The surface that the binder covers is largely helical: a cluster of aromatic side chains, with charged residues at its edges and a helix rich in arginine and lysine alongside. It belongs to a helicase ATP-binding domain-containing protein from rosids, and the sequence here may be just one domain of it.

Target sequence: MDELTLTGCKEKEKKRLRDRRSKSAEGRRKEEETQWGSQSGGAVNVPLRDYQFAITKTALFSNTLVALPTGLGKTLIAAVIIYNYFRWFPEGKIVFAAPSRPLVMQQIEACHNIVGIPQEWTIDMTGQICPSKRANFWKTKRVFFVTPQVLEKDIQSGTCLSKYLVCLVIDEAHRAMGNYSYCVAVRELMSMPVQLRILALTATPGSKQPAIQQIIDNLYISTLEYRNDHDHDVSPYVHNRKIELIEVSTSFSLLKFVVCFF

The starting binder, an 84-residue miniprotein with two helices: MSREERMEAYMRELEELEEERREFLRRRRRKMDKIEDMFIRGEISEEELAERRRELRMKELPEVIRIVRRQLEVMEMLRILARQ

This is the structural model for those sequences.
């Protein structure tokens, strides 16, 4: 049974590759345009406020913790990051993790309605889905919406195809303390020789600095993007505080990226 | 140069960057076709196919980053000019 299934999968993949090669030059050009950069979607075509654009630039190229109050567009920033990595790495897999289903549904809506990630490539695994079905989705889909507990379980069991992960977005990142599922999952992923972009999102920027530092350490964050445009009394302090937070150890994340480029 | 002239120059640069992206994708497709042909012929395993694809993608990542960084820089300048 497993041998027959494996043989059928290999022959189907070989047939798919041969079929793609036989397409006309125009047909192949259209496929490539869809994969990397159509005129729709991505950073070029999505209207971003200036702070959202700046944060997106940072998050595309470094492991970033984004601390923005609710309603300032963290969901949009995450959708743009997910879409760009979806385009950049056609064989890559992207994970969005949030502790509750309402947060997951909000992000799904943004990914579909704002940046246009095709639903055929996405899967919501926050429901009651048996492990064997999840294993099949890990093989066939590209963008995964999970709870932290499902992510931890599937990474530990080897069900998640970790070596193909290129981007991990973590919502409510302030929960990344101690042995919470985010911490366990990220620790396991970082013990592997993988290339992984991490984007962490939180609405609690007023947390004590030591707690923020623990989140940064636990999630391998190299850059903090903090904005609070509604608090004029904090403006001078926010500048000084931002400088201190940017000093957070960038070496772990940057060194991993530099090594991988050469 | 006037604001409008600067905006036109940046828009032309975006068009040039798009052509660079398209040429890059055509070159990558040709390299990927060679790797995939080896798999189809049975010369490499499915695991080796995946690893060779990953290696090519990592080798070419600096060029992807260069194009994207410049696109983002140009878009930022256009946003600034549009608000003056």
């Amino acid at each position: 049974m497993d041998e027959l299934t494996l043989t059928g999968c290999k022959e189907k993949e070989k047939k798919r590759l041969r079929d793609r090669r036989s397409k006309s030059a125009e047909g192949r050009r259209k496929e490539e345009e869809t994969q990397w950069g159509s005129q729709s979607g991505g950073a070029v075509n999505v209207p971003l406020r200036d702070y959202q654009f700046a944060i997106t630039k940072t998050a595309l190229f470094s492991n970033t913790l984004v601390a923005l109050p609710t309603g300032l567009g963290k969901t949009l920033i995450a959708a743009v990051i997910i879409y760009n990595y979806f385009r950049w790495f056609p064989e890559g897999k992207i994970v969005f993790a949030a502790p509750s289903r309402p947060l997951v549904m909000q992000q799904i809506e943004a990914c579909h309605n704002i940046v246009g990630i095709p639903q055929e490539w996405t899967i919501d695994m926050t429901g009651q889905i048996c492990p064997s079905k999840r294993a099949n989705f890990w093989k066939t889909k590209r963008v995964f919406f999970v709870t932290p507990q499902v992510l931890e379980k599937d990474i530990q069991s080897g069900t998640c195809l970790s070596k193909y992960l290129v981007c991990l977005v973590i919502d409510e990142a302030h929960r990344a303390m101690g042995n919470y599922s985010y911490c366990v999952a990220v620790r396991e992923l970082m013990s592997m020789p993988v290339q992984l972009r991490i984007l962490a999102l939180t609405a609690t920027p007023g947390s004590k600095q030591p707690a923020i530092q623990q989140i940064i350490d636990n999630l391998y964050i190299s850059t903090l993007e903090y904005r609070n445009d509604h608090d004029h009394d904090v403006s001078p302090y926010v500048h000084n505080r931002k400088i201190e937070l940017i000093e957070v150890s960038t070496s772990f994340s940057l060194l991993k990226f530099v090594v991988c480029f050469f | 140069m006037s604001r409008e002239e600067r905006m036109e120059a940046y828009m032309r640069e975006l068009e040039e960057l798009e052509e660079e992206r398209r040429e890059f994708l055509r070159r990558r497709r040709r390299k990927m076709d060679k790797i995939e042909d080896m798999f189809i012929r049975g010369e490499i395993s499915e695991e080796e196919l995946a690893e060779r694809r990953r290696e090519l993608r990592m080798k070419e990542l600096p060029e992807v980053i260069r194009i994207v960084r410049r696109q983002l820089e140009v878009m930022e300048m256009l946003r600034i000019l549009a608000r003056q």

All structures and binding effects described here are predicted by computation, and none has been measured.

At the start, the binder's first helix lays F39 and I40 against target L17, while its E36 and D37 pair with target R20 and R21. The second helix runs across target F89, W88, F61 and F53 and ends in salt bridges to target K57 and D50. Each step mutates the template, meaning the best binder so far, and is judged against it. Mutated positions always belong to the binder.

Step 1, R to Y at position 21, is predicted to destabilize the complex greatly. This first-helix arginine has no steady partner on the target, yet with tyrosine the binder cannot be placed reliably. The contacts do not explain the loss.

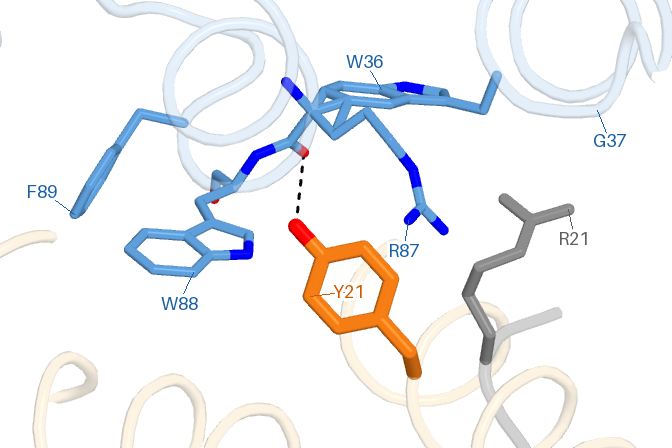
R to Y at position 21, with the old side chain in gray, the new one in orange, and target W36, G37, R87, W88 and F89 in blue. These views use one predicted model apiece and draw its polar contacts as dashes; the text follows the consensus of the predictions, so the two can differ.

In step 2, R to E at position 69 brings a large predicted loss. The arginine, on the second helix, lies against target F61, and the glutamate variant has no dependable binding mode. Arginine can rest its long chain and flat cationic tip on an aromatic ring, which a shorter, negative side chain probably does poorly.

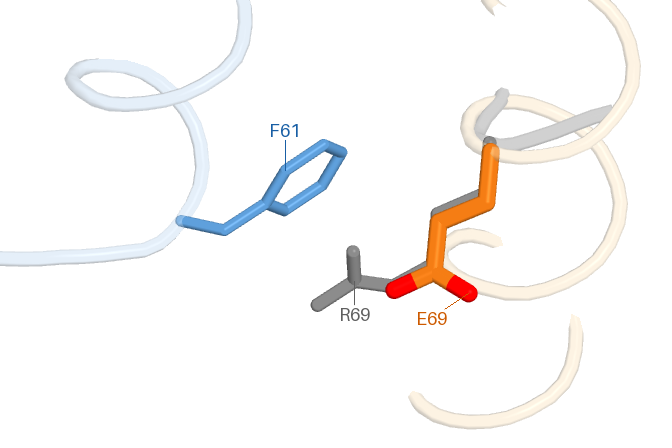
R to E at position 69 beside target F61, with the variant laid onto the template's pose.

Step 3 changes R to A at position 21 and comes out behind in the prediction. No steady contact is removed, but the binder's placement again becomes uncertain. Since a small side chain also loses, tyrosine's bulk is unlikely to be the whole explanation for step 1.

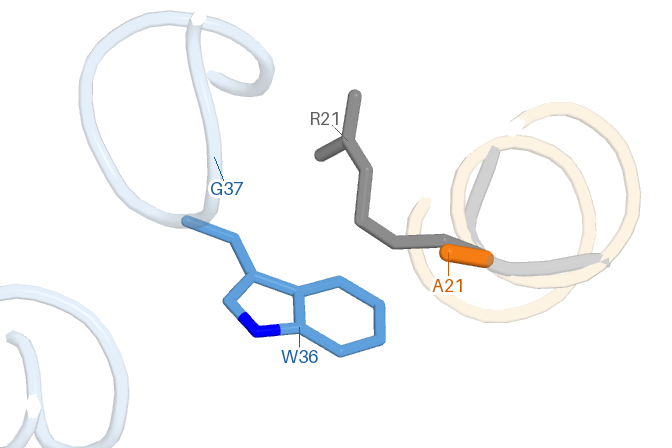
R to A at position 21, overlaid on the template's pose near target W36 and G37.

Step 4 combines I to Q at position 65 with M to Q at position 75, and the pair is predicted to strengthen binding. The binder shifts, and its Q65 reaches both target F61 and W88, where isoleucine meets only the former. Position 75 gives up target F53 and just grazes target L255. Glutamine can lie along a ring while keeping its polar end near water, though this step alone cannot divide the credit. The double mutant becomes the template.

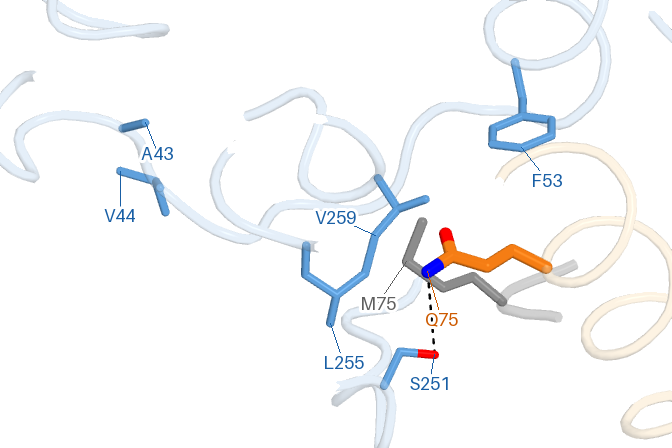
M to Q at position 75, with target residues including F53, S251 and L255.

With R to Y at position 21 on this template, step 5 is predicted to bind worse. The arginine now rests on target W36, whereas tyrosine meets target F262 in a shifted pose. Binder R53 gains a salt bridge to target E91 and binder V68 reaches target F262, but these additions apparently do not compensate.

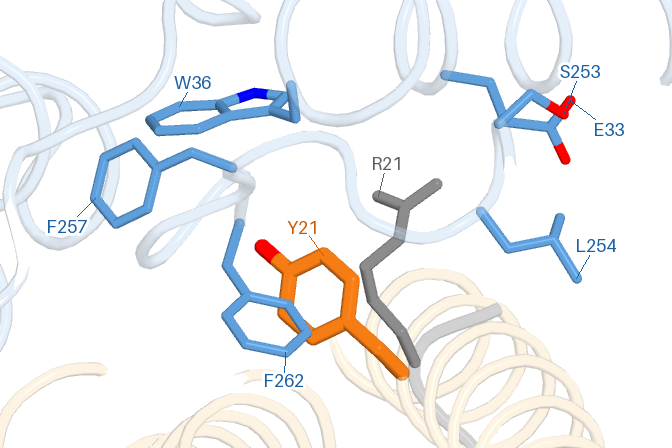
R to Y at position 21 among target E33, W36, F257 and F262.

Step 6, Q to I at position 65, is predicted to weaken binding. Isoleucine keeps target F61 but loses W88, and as the binder shifts, its R21 moves from target W36 to F262. This reversal isolates half of step 4: with binder Q75 present, glutamine is preferred at 65, perhaps because it reaches farther or holds a better pose.

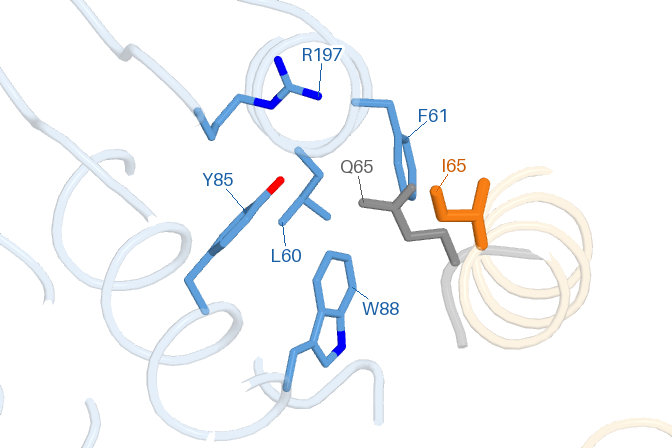
Q to I at position 65, facing target L60, F61, Y85 and W88.

Step 7 pairs E to D at position 18 with E to P at position 36 and falls far behind in the prediction. The binder adopts a different pose, in which its D18 forms a salt bridge with target R87, where E18 had no steady partner. Position 36 loses both its packing against target L17 and its salt bridge to target R20. Proline disrupts helices and is the likelier culprit, but the two mutations are not separated.

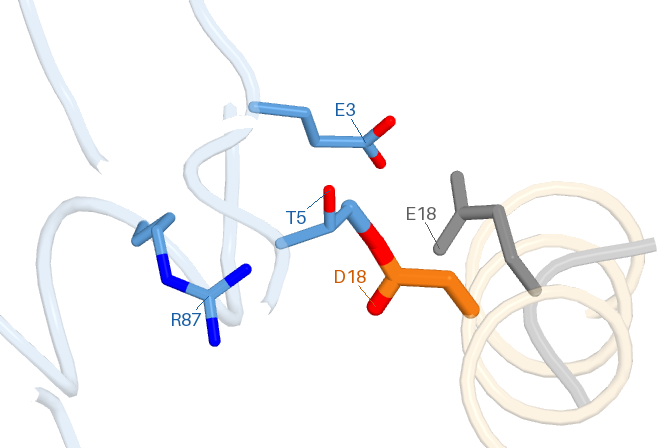
E to D at position 18 near target E3, T5 and R87, with the old binder laid onto the new pose.

In step 8, Q to A at position 71 is predicted to stabilize the complex. Glutamine only brushes target V258, while alanine sits against target F261. The pose adjusts so that binder R21, I67 and V68 all meet target F262, with the arginine leaving target W36. A small, helix-friendly side chain plausibly lets the target's terminal phenylalanines come closer. The template now carries A71.

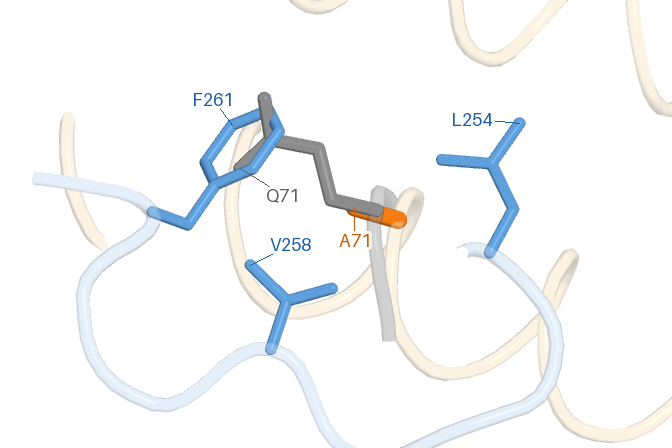
Q to A at position 71 next to target L254, V258 and F261.

Step 9 applies R to Y at position 21 to the updated template, for a large predicted loss. Here the arginine lies against target F261 and F262 and hydrogen bonds to the backbone of the former. Tyrosine holds no steady contact, and in the shifted pose binder F24, L25 and V64 all lose target F262. The arginine seems to help secure this end of the target.

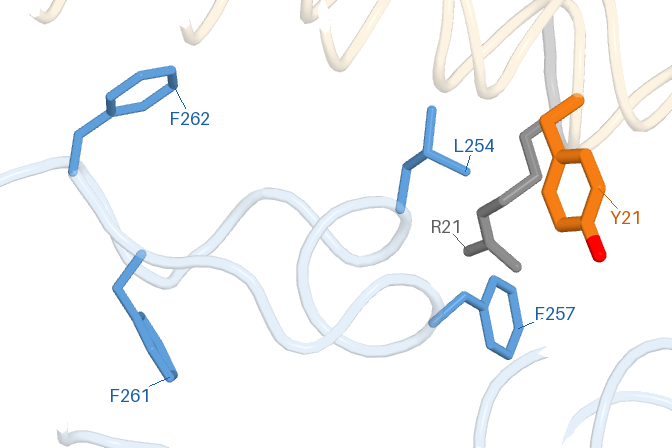
R to Y at position 21 with target L254, F257, F261 and F262.

Step 10 makes two mutations, V to M at position 68 and L to Q at position 72, and is predicted to bind far worse. Binder V68 nestles among target F61, W88, F261 and F262, and binder L72 touches target F53, K57 and F61. The variant finds no convincing placement. Methionine may crowd the rings, or glutamine may bury an unpaired polar group, and either could be responsible.

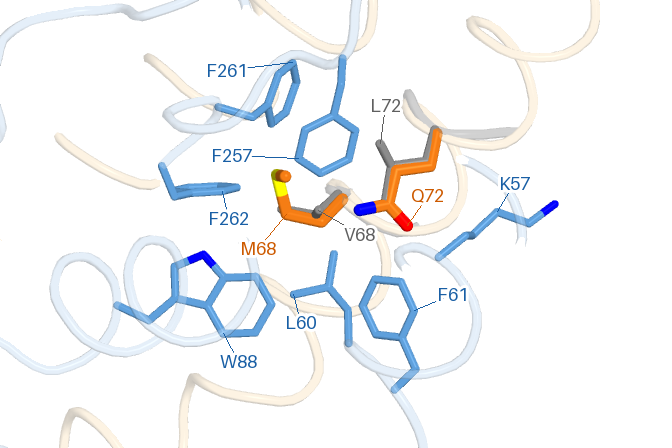
V to M at position 68 and L to Q at position 72, laid onto the template's pose among target K57, F61, W88, F261 and F262.

A to V at position 50, step 11, gives a predicted gain. Alanine makes no lasting contact in this template, whereas valine's extra methyl groups reach target E91 in a loop, probably filling a small gap. Elsewhere, binder R22 picks up target E33 and binder Q75 loses target V258. V50 joins the template.

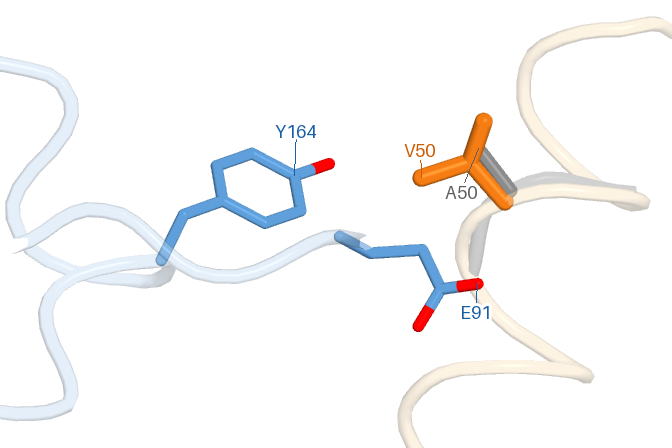
A to V at position 50 beside target E91 and Y164.

Step 12, F to I at position 24, is predicted to weaken binding sharply. The first-helix phenylalanine leans on target F262, and with isoleucine no reliable complex emerges. Both are hydrophobic, so the ring's reach and flat shape are probably what matter.

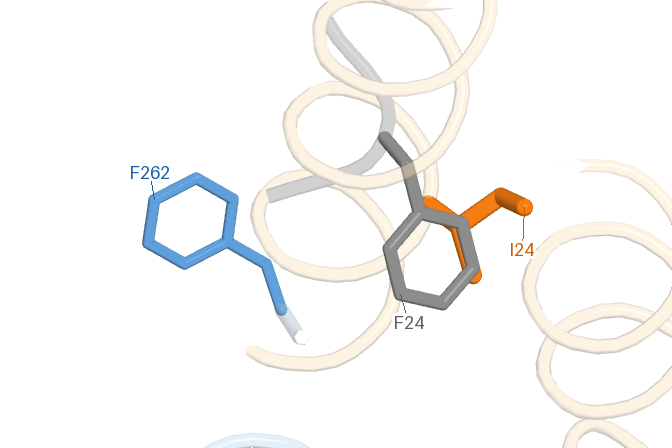
F to I at position 24 next to target F262.

In step 13, E to Y at position 18 comes out far behind in the prediction. Tyrosine packs against target F261, which glutamate hardly reaches, and binder E36 and D37 gain contacts with target R21. However, binder E51 loses its salt bridge to target K163, and binder R57 and Q75 lose packing against target E91 and F53, respectively. This mixed exchange does not clearly account for so large a loss.

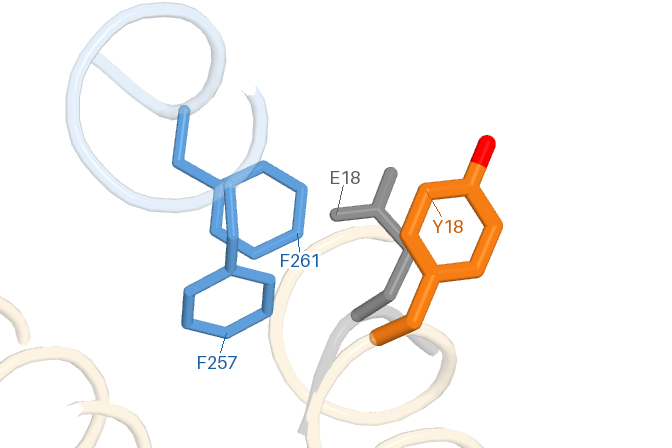
E to Y at position 18 near target F257 and F261.

Step 14 joins R to Y at position 21 with Q to M at position 75 and is predicted to destabilize the complex severely. Position 21 trades target F261 for L254 as the binder shifts. Methionine keeps glutamine's contact with target F53 and adds target V248, L255 and V258, so extra hydrophobic contact is no guarantee of improvement. Tyrosine's earlier losses make it a suspect, while methionine's own effect is unresolved.

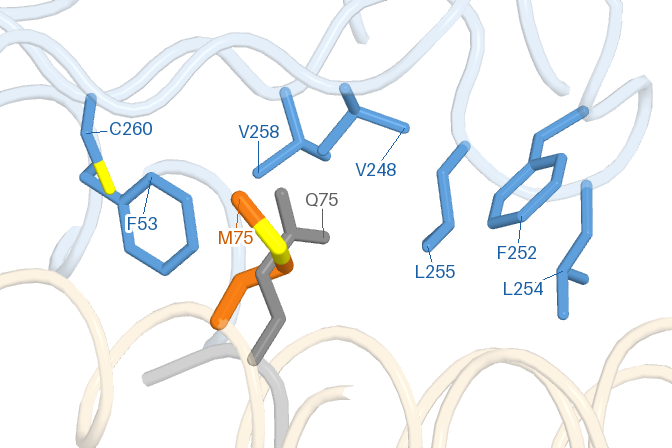
Q to M at position 75 among target F53, V248, L255 and V258.

Step 15, D to E at position 37, leaves predicted binding essentially unchanged. Aspartate forms a salt bridge with target R21, while the longer glutamate only skims that residue, suggesting that this pairing contributes little. The template keeps D37.

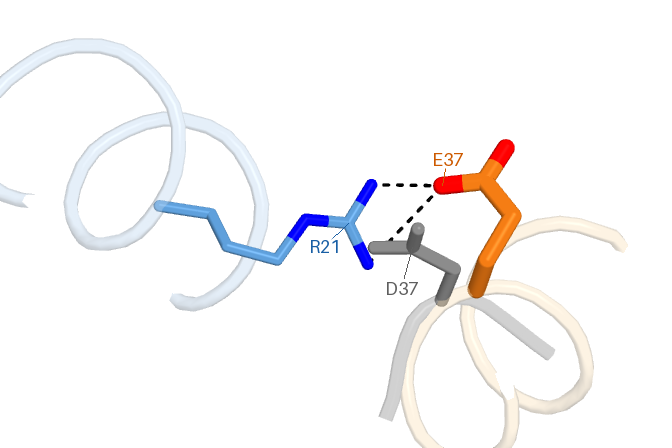
D to E at position 37 opposite target R21.

Step 16 brings together R to Y at position 21 and Q to M at position 65, and the result is a predicted loss. Position 21 moves from target F261 to W36, while methionine keeps target F61 and adds W88. The binder also loses contacts with target R29, E33 and K163. The result fits the other tyrosine variants but says little about methionine alone.

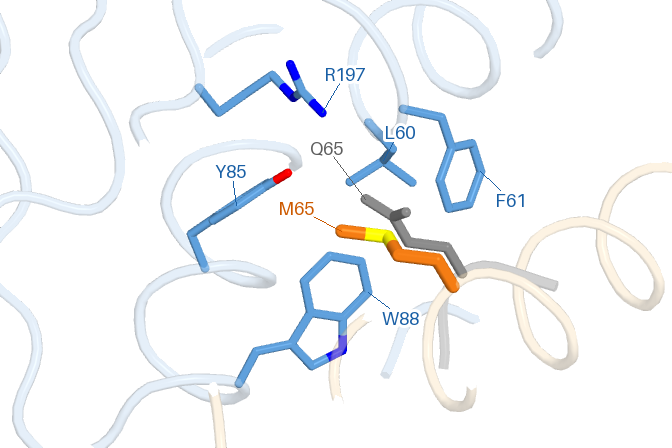
Q to M at position 65, facing target L60, F61, Y85 and W88.

In step 17, L to F at position 61 is predicted to strengthen binding. The binder's leucine touches only target F89, whereas phenylalanine meets target Y85, W88 and F89. Binder V64 loses target W88, but the larger ring appears to suit this aromatic cluster well enough to make up for it. The mutation is kept.

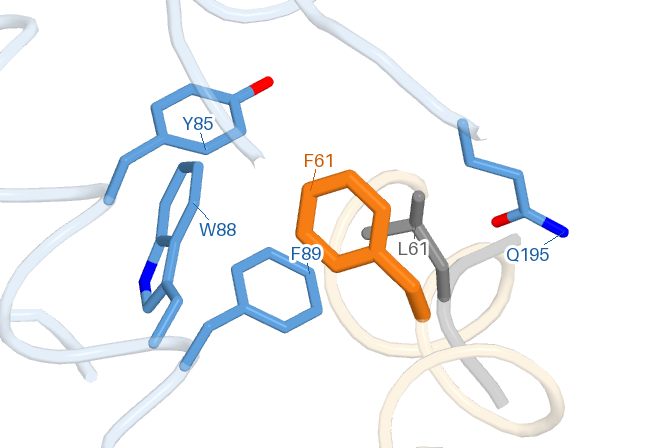
L to F at binder position 61 among target Y85, W88, F89 and Q195.

This template is the best design overall and is predicted to bind far better than the start. It differs from the starting binder by V50, F61, Q65, A71 and Q75.

Final sequence: MSREERMEAYMRELEELEEERREFLRRRRRKMDKIEDMFIRGEISEEELVERRRELRMKEFPEVQRIVRRALEVQEMLRILARQ

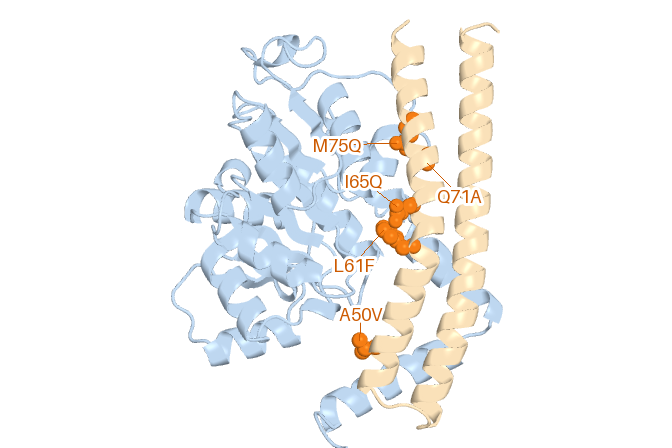
The whole final complex, with the target in pale blue, the binder in pale orange, and side chains that differ from the start as orange spheres.

The predictions favor a binder whose second helix closely fits the target's aromatic rings. That means an aromatic side chain at binder position 61 for target Y85, W88 and F89, a small one at 71 against target F261, and the hydrophobic pair V68 and L72 retained. Glutamine is favored over isoleucine at 65, arginine over glutamate at 69, and valine over alanine at 50. Binder Q75 is carried along without separate evidence of benefit.

On the first helix, the predictions favor arginine at 21 and phenylalanine at 24, both against the target's terminal phenylalanines. Complementary charges border this core, with binder E36 facing target R20, binder R53 and R57 facing target E91, and binder R79 and R83 facing target D50. Either acidic residue serves at 37. The changes to avoid, by these predictions, are tyrosine at 18 or 21, alanine at 21, isoleucine at 24 and charge reversal at 69, along with two pairs tested only together: D18 with P36, and M68 with Q72.